Student: The target is RNA pyrophosphohydrolase from Gammaproteobacteria: MIDQDGFRLNVGIILAHPTGSVLWARRRGEDAWQFPQGGMQSGETPEDTLYRELHEELGIAKHQVFVLAQTAGWLRYRLPKSLIRPRGKKTCVGQKQRWYLLALTDPFTQPDLDATDHPEFDAYQWVSYWYPLGQVIPFKRDVYRQAMMELAPALRWFGPMAC

The starting design is an 85-residue minibinder: MVEFRRQPKMTIFRFPRDPRRVKEDVVRLLREYLGFSEEDARRIAEEAARLLERHKAFEAEVDGKTYNILVRPDGNLYQLLVGEV

The two are predicted to dock like this:
Amino acid sequence: MIDQDGFRLNVGIILAHPTGSVLWARRRGEDAWQFPQGGMQSGETPEDTLYRELHEELGIAKHQVFVLAQTAGWLRYRLPKSLIRPRGKKTCVGQKQRWYLLALTDPFTQPDLDATDHPEFDAYQWVSYWYPLGQVIPFKRDVYRQAMMELAPALRWFGPMAC
Amino acid sequence: MVEFRRQPKMTIFRFPRDPRRVKEDVVRLLREYLGFSEEDARRIAEEAARLLERHKAFEAEVDGKTYNILVRPDGNLYQLLVGEV
Repeated sequence: MIDQDGFRLNVGIILAHPTGSVLWARRRGEDAWQFPQGGMQSGETPEDTLYRELHEELGIAKHQVFVLAQTAGWLRYRLPKSLIRPRGKKTCVGQKQRWYLLALTDPFTQPDLDATDHPEFDAYQWVSYWYPLGQVIPFKRDVYRQAMMELAPALRWFGPMAC
Repeated sequence: MVEFRRQPKMTIFRFPRDPRRVKEDVVRLLREYLGFSEEDARRIAEEAARLLERHKAFEAEVDGKTYNILVRPDGNLYQLLVGEV
């Protein structure tokens, strides 16, 4: 869905392992790493999109996660002009995102990148929370910083897991 | 532009790490802070205590809502995690 200002409505996912690391994933066919994210479909709430993308991209069901926090409002980034393409009746000029911090309920749950026949990612790593901020493509960095700063207190409150 | 702020779906309690009191403490926390009935709180506390050594979350239904429940050690404390599904 694209809003009246040309921003695609989108959900970003920071998935924490019970030990405090977060999932960092590589786009299929590219050497480009990102947090999982996906566009909202017609009639979806951000939460509906969250659980659909969680299953489609990572093979994880809603009962396998705690929802620790979400960002209070929308965070926006604009696409570089070279990436702007017309879409139907409206041009997409960027994305506006709601971000969620999740934690696995079970430290032994393994993401399944091949849960559907159209996987978005071909690799993942568990990394320290702030590592992605230095790695993400520059035009997303300000949104990542804002989302990660807003969500970090909830991860600290959740705390590291003792096995 | 549509903005949506969701209420936190997660409550985390910390309480003394006393295995003899874990059931009573969980019942009290669920009743006093989440408003669960004594029957539901006791049912959840029994299951949480049973799974404590396995460090395993479980689902519970309360008043038509489903929750993920986990009690786990956290240093000198226990943590009770209650997440709405």

Where do they meet?

Tutor: Structures and binding effects here are all computed predictions, not measurements. The binder's strands lay M10, I12, L70 and L81 over a hydrophobic patch formed by target F66, L68, W157 and F158. Around it, binder R14, N68, R72 and Q79 hydrogen-bond to the target's backbone.

Student: Binder K9, in a loop, forms a salt bridge with target E47. Would K to N at position 9 give me a better binder?

Tutor: No, a worse one is predicted. No reliable pose emerges, but a shorter, neutral asparagine cannot keep that salt bridge, which probably contributes.

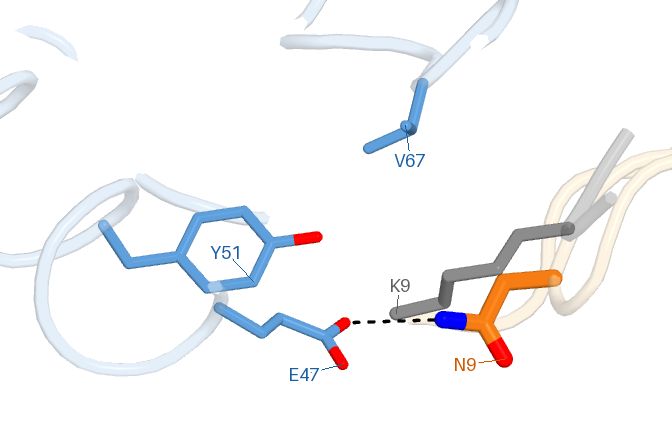
K to N at position 9 near target E47, Y51 and V67, with the old side chain gray, the new orange and target residues blue. In every panel, a dashed line is a polar contact in that particular model; a bond that most other predictions lack is treated as absent in the text.

Student: The binder's last residue, V85, rests against target K62. Will V to Q at position 85 engage the target more strongly?

Tutor: Yes, far more strongly in the prediction. Q85 keeps that contact and adds a backbone hydrogen bond to target Y51, while binder N68 switches a hydrogen bond from target H63 to K62. Glutamine may suit this polar edge better. This becomes the best design so far.

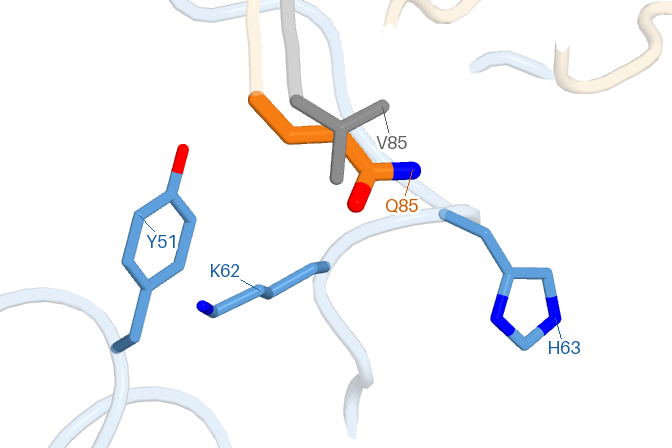
V to Q at position 85, with target Y51, K62 and H63.

Student: Binder L81, on strand 5, sits against target F66 and F158. Would L to D at position 81 bind better or worse?

Tutor: Far worse, by prediction, with no dependable pose. Burying a charge against two aromatic rings is likely costly.

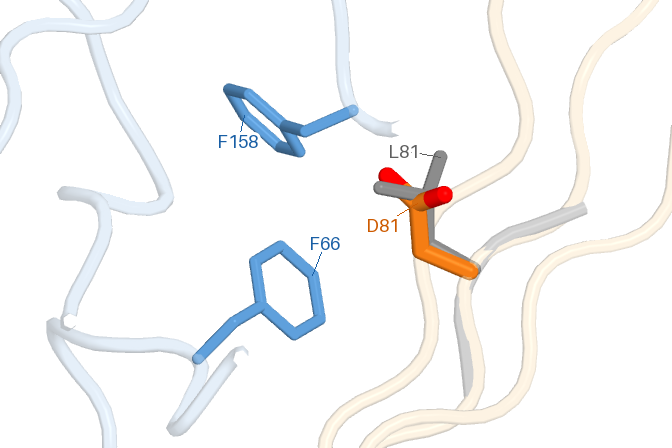
L to D at position 81, with target F66 and F158.

Student: Binder R14, on strand 2, hydrogen-bonds to the backbone of target W157. Should I worry about R to V at position 14?

Tutor: Yes, binding is predicted to worsen greatly. The pose is uncertain, but valine's side chain cannot donate that bond, a plausible cause.

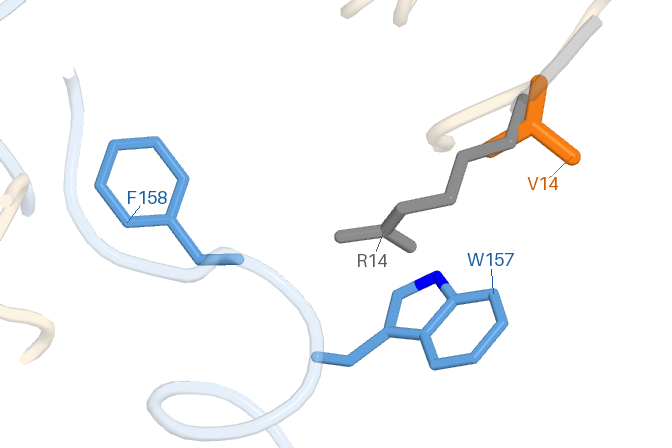
R to V at position 14, with target W157 and F158.

Student: Binder R5, on strand 1, touches target W157 and bonds to P153's backbone; binder Q79, on strand 5, bonds to target F158's backbone. Can R to Y at position 5 with Q to M at position 79 out-bind the best design so far?

Tutor: No, it is predicted to fall far short, without a trustworthy pose. Both hydrogen bonds may be lost, though neither substitution can be blamed alone.

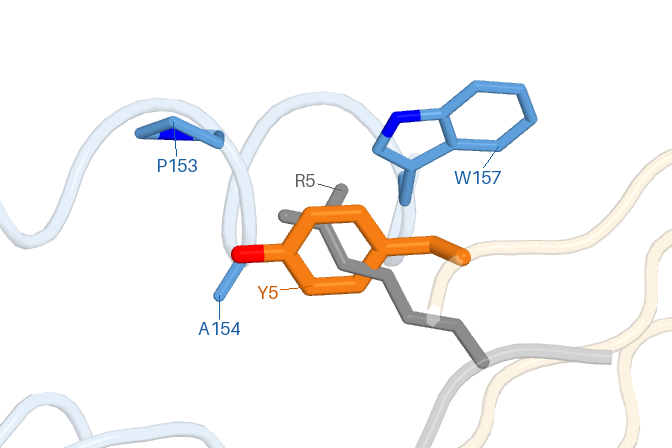
R to Y at position 5, with target P153, A154 and W157.

Student: Binder A57, in a loop, touches target T105. Does A to N at position 57 weaken or strengthen the grip?

Tutor: It sharply weakens the predicted grip and leaves the placement unclear. Perhaps only a small side chain fits there.

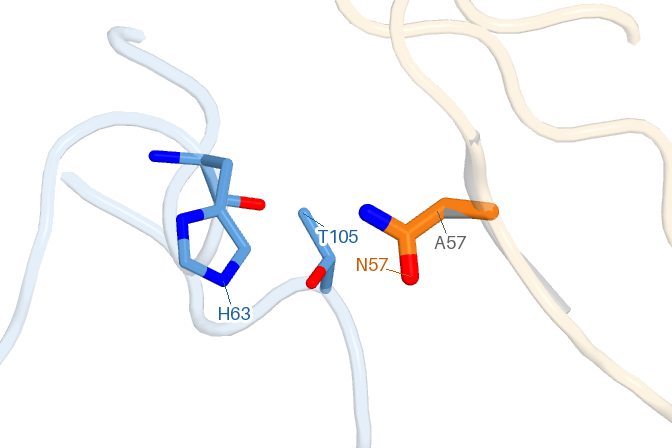
A to N at position 57, with target H63 and T105.

Student: Binder E3, on strand 1, lies against target W157. Would E to Y at position 3 give me a better binder?

Tutor: No, a far worse one is expected. No convincing pose shows the two rings pairing up.

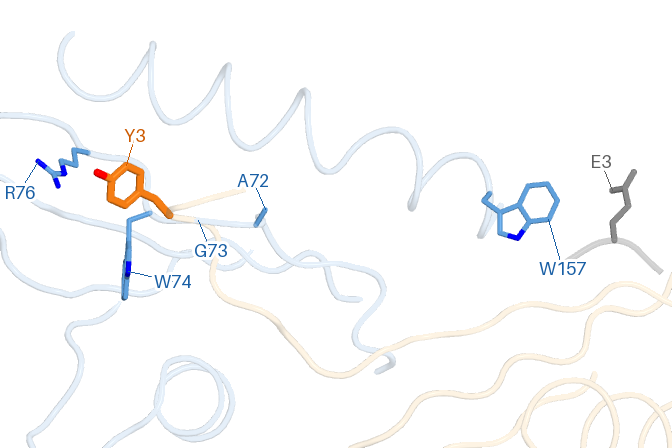
E to Y at position 3, with target W74, R76 and W157.

Student: Will E to R at position 3, replacing that same neighbor of target W157, engage more strongly?

Tutor: No, far less strongly by prediction, again without a settled pose. Both replacements add bulk and remove a negative charge; either might matter, but the contacts don't explain it.

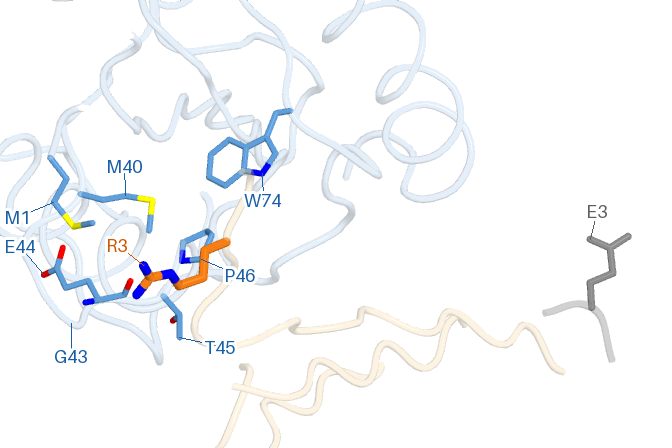
E to R at position 3, with target residues including E44, P46 and W74.

Student: Back at the salt bridge to target E47, would K to R at position 9 bind better or worse?

Tutor: Worse, as modelled. R9 keeps the bridge and touches target V67, but the binder shifts, and its R5 and R14 lose their hydrogen bonds to the target's backbone. Taken with asparagine, this suggests that lysine's shape matters alongside its charge.

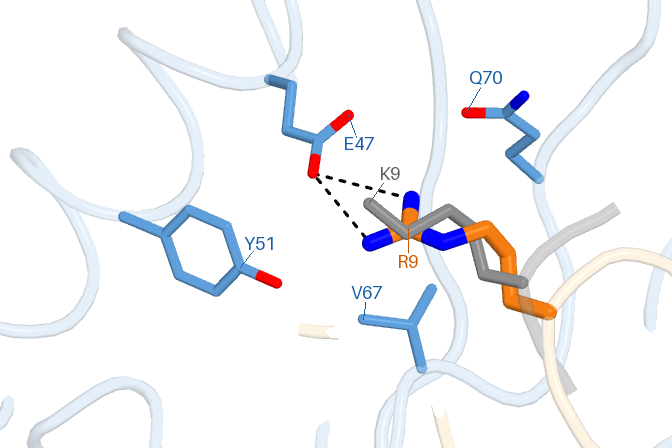
K to R at position 9, with target E47, Y51, V67 and Q70.

Student: Binder E59, on strand 3, leans on target H63. Should I worry about E to S at position 59?

Tutor: Yes, predicted binding worsens. Serine only grazes H63, and binder Q85 loses its bond to target Y51. Serine is probably too short to support this edge.

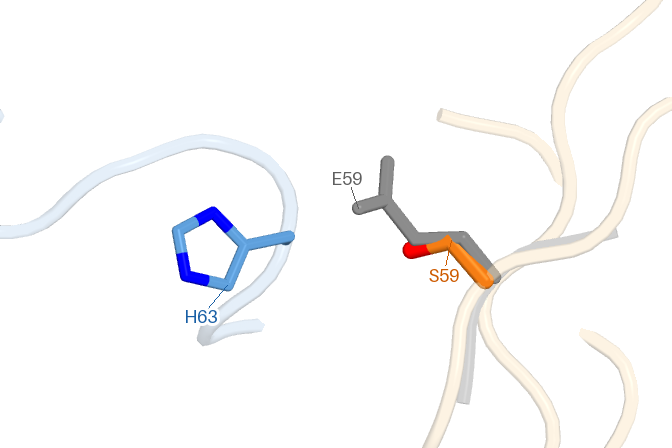
E to S at position 59, with target H63.

Student: Binder E3 meets target W157, and binder L81 meets target F66 and F158. Can E to F at position 3 with L to Y at position 81 out-bind the best design so far?

Tutor: No, its computed binding falls far short, with no reliable pose. Tyrosine may crowd the patch, but other substitutions at position 3 do harm alone, so the cause is unresolved.

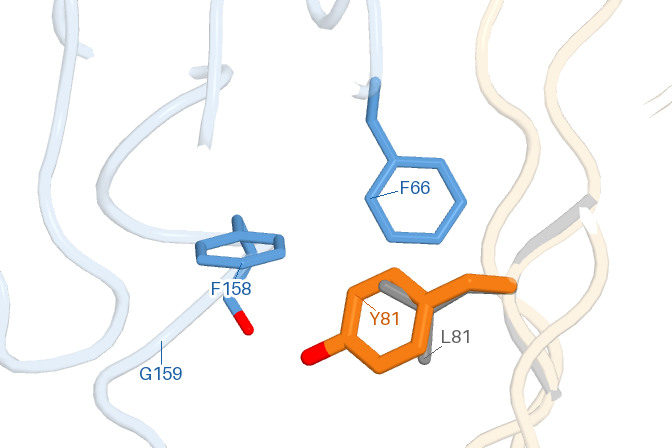
L to Y at position 81, with target F66, F158 and G159.

Student: Binder R72, on strand 4, bonds to the backbone of target F158 and G159 and lies against F158 and M161. Does R to F at position 72 weaken or strengthen the grip?

Tutor: It greatly weakens the modelled grip. The pose is doubtful, but a ring presumably cannot make up for arginine's hydrogen bonds.

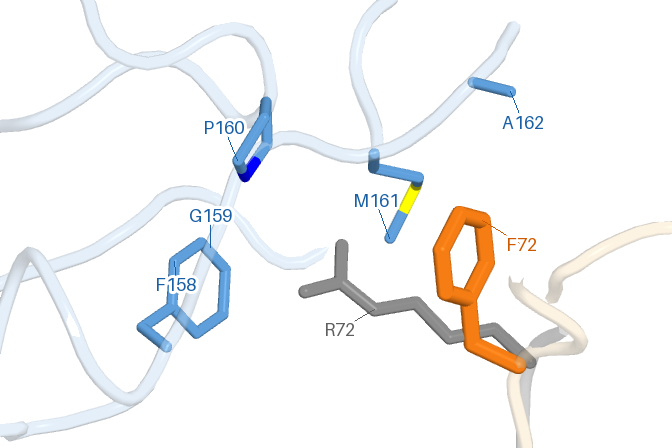
R to F at position 72, with target F158, G159 and M161.

Student: Binder M10, on strand 2, touches target F66 and L68, while binder H55, in a loop, has no steady partner. Would M to V at position 10 with H to Y at position 55 give me a better binder?

Tutor: Yes, a better one is predicted, and both substitutions carry forward. V10 keeps only target L68, Y55 brushes target T105 and P107, and binder E3, R5 and I12 each lose a contact. Valine's preference for strands may help, but the contacts don't explain the gain, and this step isolates neither substitution.

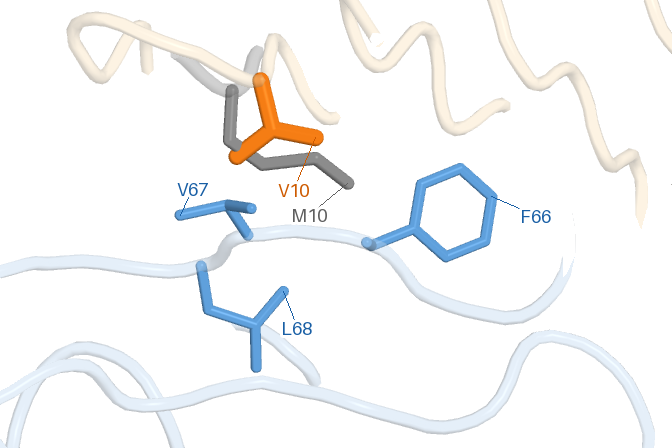
M to V at position 10, with target F66, V67 and L68.

Student: Binder N68, on strand 4, bonds to the backbone of target K62 and V65 and touches H63 and F66. Will N to M at position 68 engage more strongly?

Tutor: No, far less strongly in the model. Methionine still touches H63 and F66 but loses both hydrogen bonds, and binder E59 leaves target H63. New bonds from binder R72 and Q79 apparently cannot compensate.

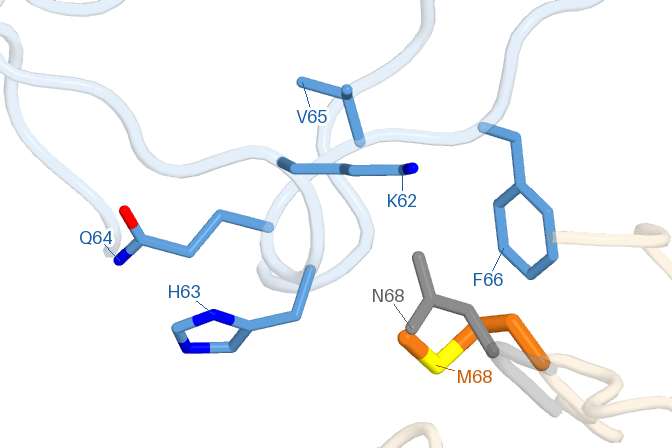
N to M at position 68, with target K62, H63, V65 and F66.

Student: Binder E84, ending strand 5, grazes target Y51, and binder Q85 rests on target K62 and H63. Would E to P at position 84 with Q to G at position 85 bind better or worse?

Tutor: Far worse, by prediction. Neither new residue holds a steady contact, the binder shifts, and its K9 loses the salt bridge. Proline may disrupt the strand and glycine loosen the end; their effects cannot be separated.

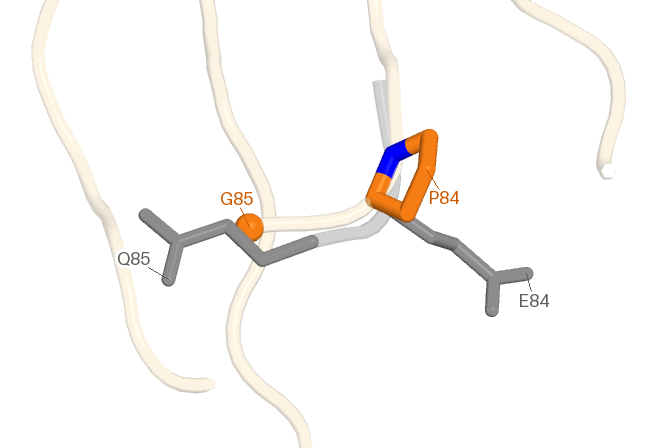
E to P at position 84 and Q to G at position 85, with the old binder laid onto the new pose.

Student: Binder F4, on strand 1, only skims target W157. Should I worry about F to V at position 4?

Tutor: No, it is predicted to enhance binding, and it is kept. V4 has no steady target contact, so the interface offers no explanation; valine may simply suit the strand.

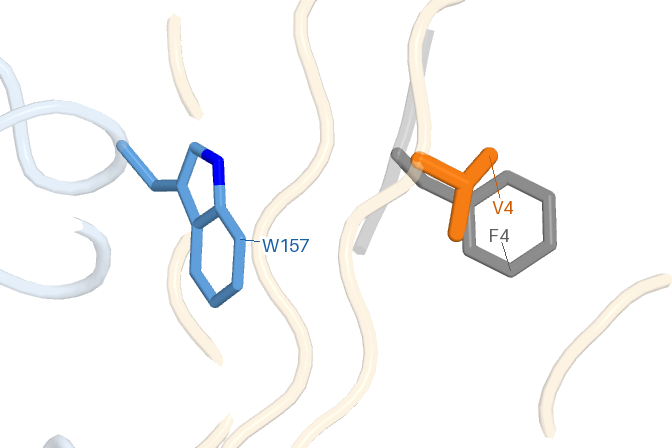
F to V at position 4, with target W157.

Student: Which design is best overall?

Tutor: The one carrying V4, V10, Y55 and Q85, predicted to bind far better than the start, with a confidently modelled interface: MVEVRRQPKVTIFRFPRDPRRVKEDVVRLLREYLGFSEEDARRIAEEAARLLERYKAFEAEVDGKTYNILVRPDGNLYQLLVGEQ

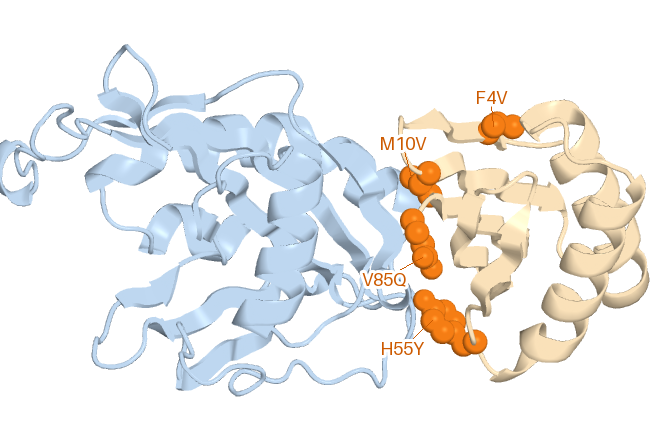
The final complex, with the target pale blue, the binder pale orange and side chains that differ from the start as orange spheres.

Student: What does this target want from a binder?

Tutor: The predictions favor a hydrophobic center ringed by hydrogen bonds to the target's backbone. Aliphatic binder residues V10, L70 and L81 cover target L68, F66 and F158. Binder R14, R72 and Q79 supply long hydrogen-bond donors for the backbone of target W157 to G159, while the amide of binder N68 holds target K62 and V65.

At the edges, they favor lysine at position 9 for target E47, a small alanine at 57 against target T105, glutamate at 59 beside target H63, and glutamine at 85 near target K62 and Y51. They also favor valine at 4 and keeping glutamate at 3, for reasons the contacts leave open.

They disfavor placing aspartate on the aromatic patch, trading backbone-binding side chains for hydrophobic ones, and ending the chain in proline and glycine.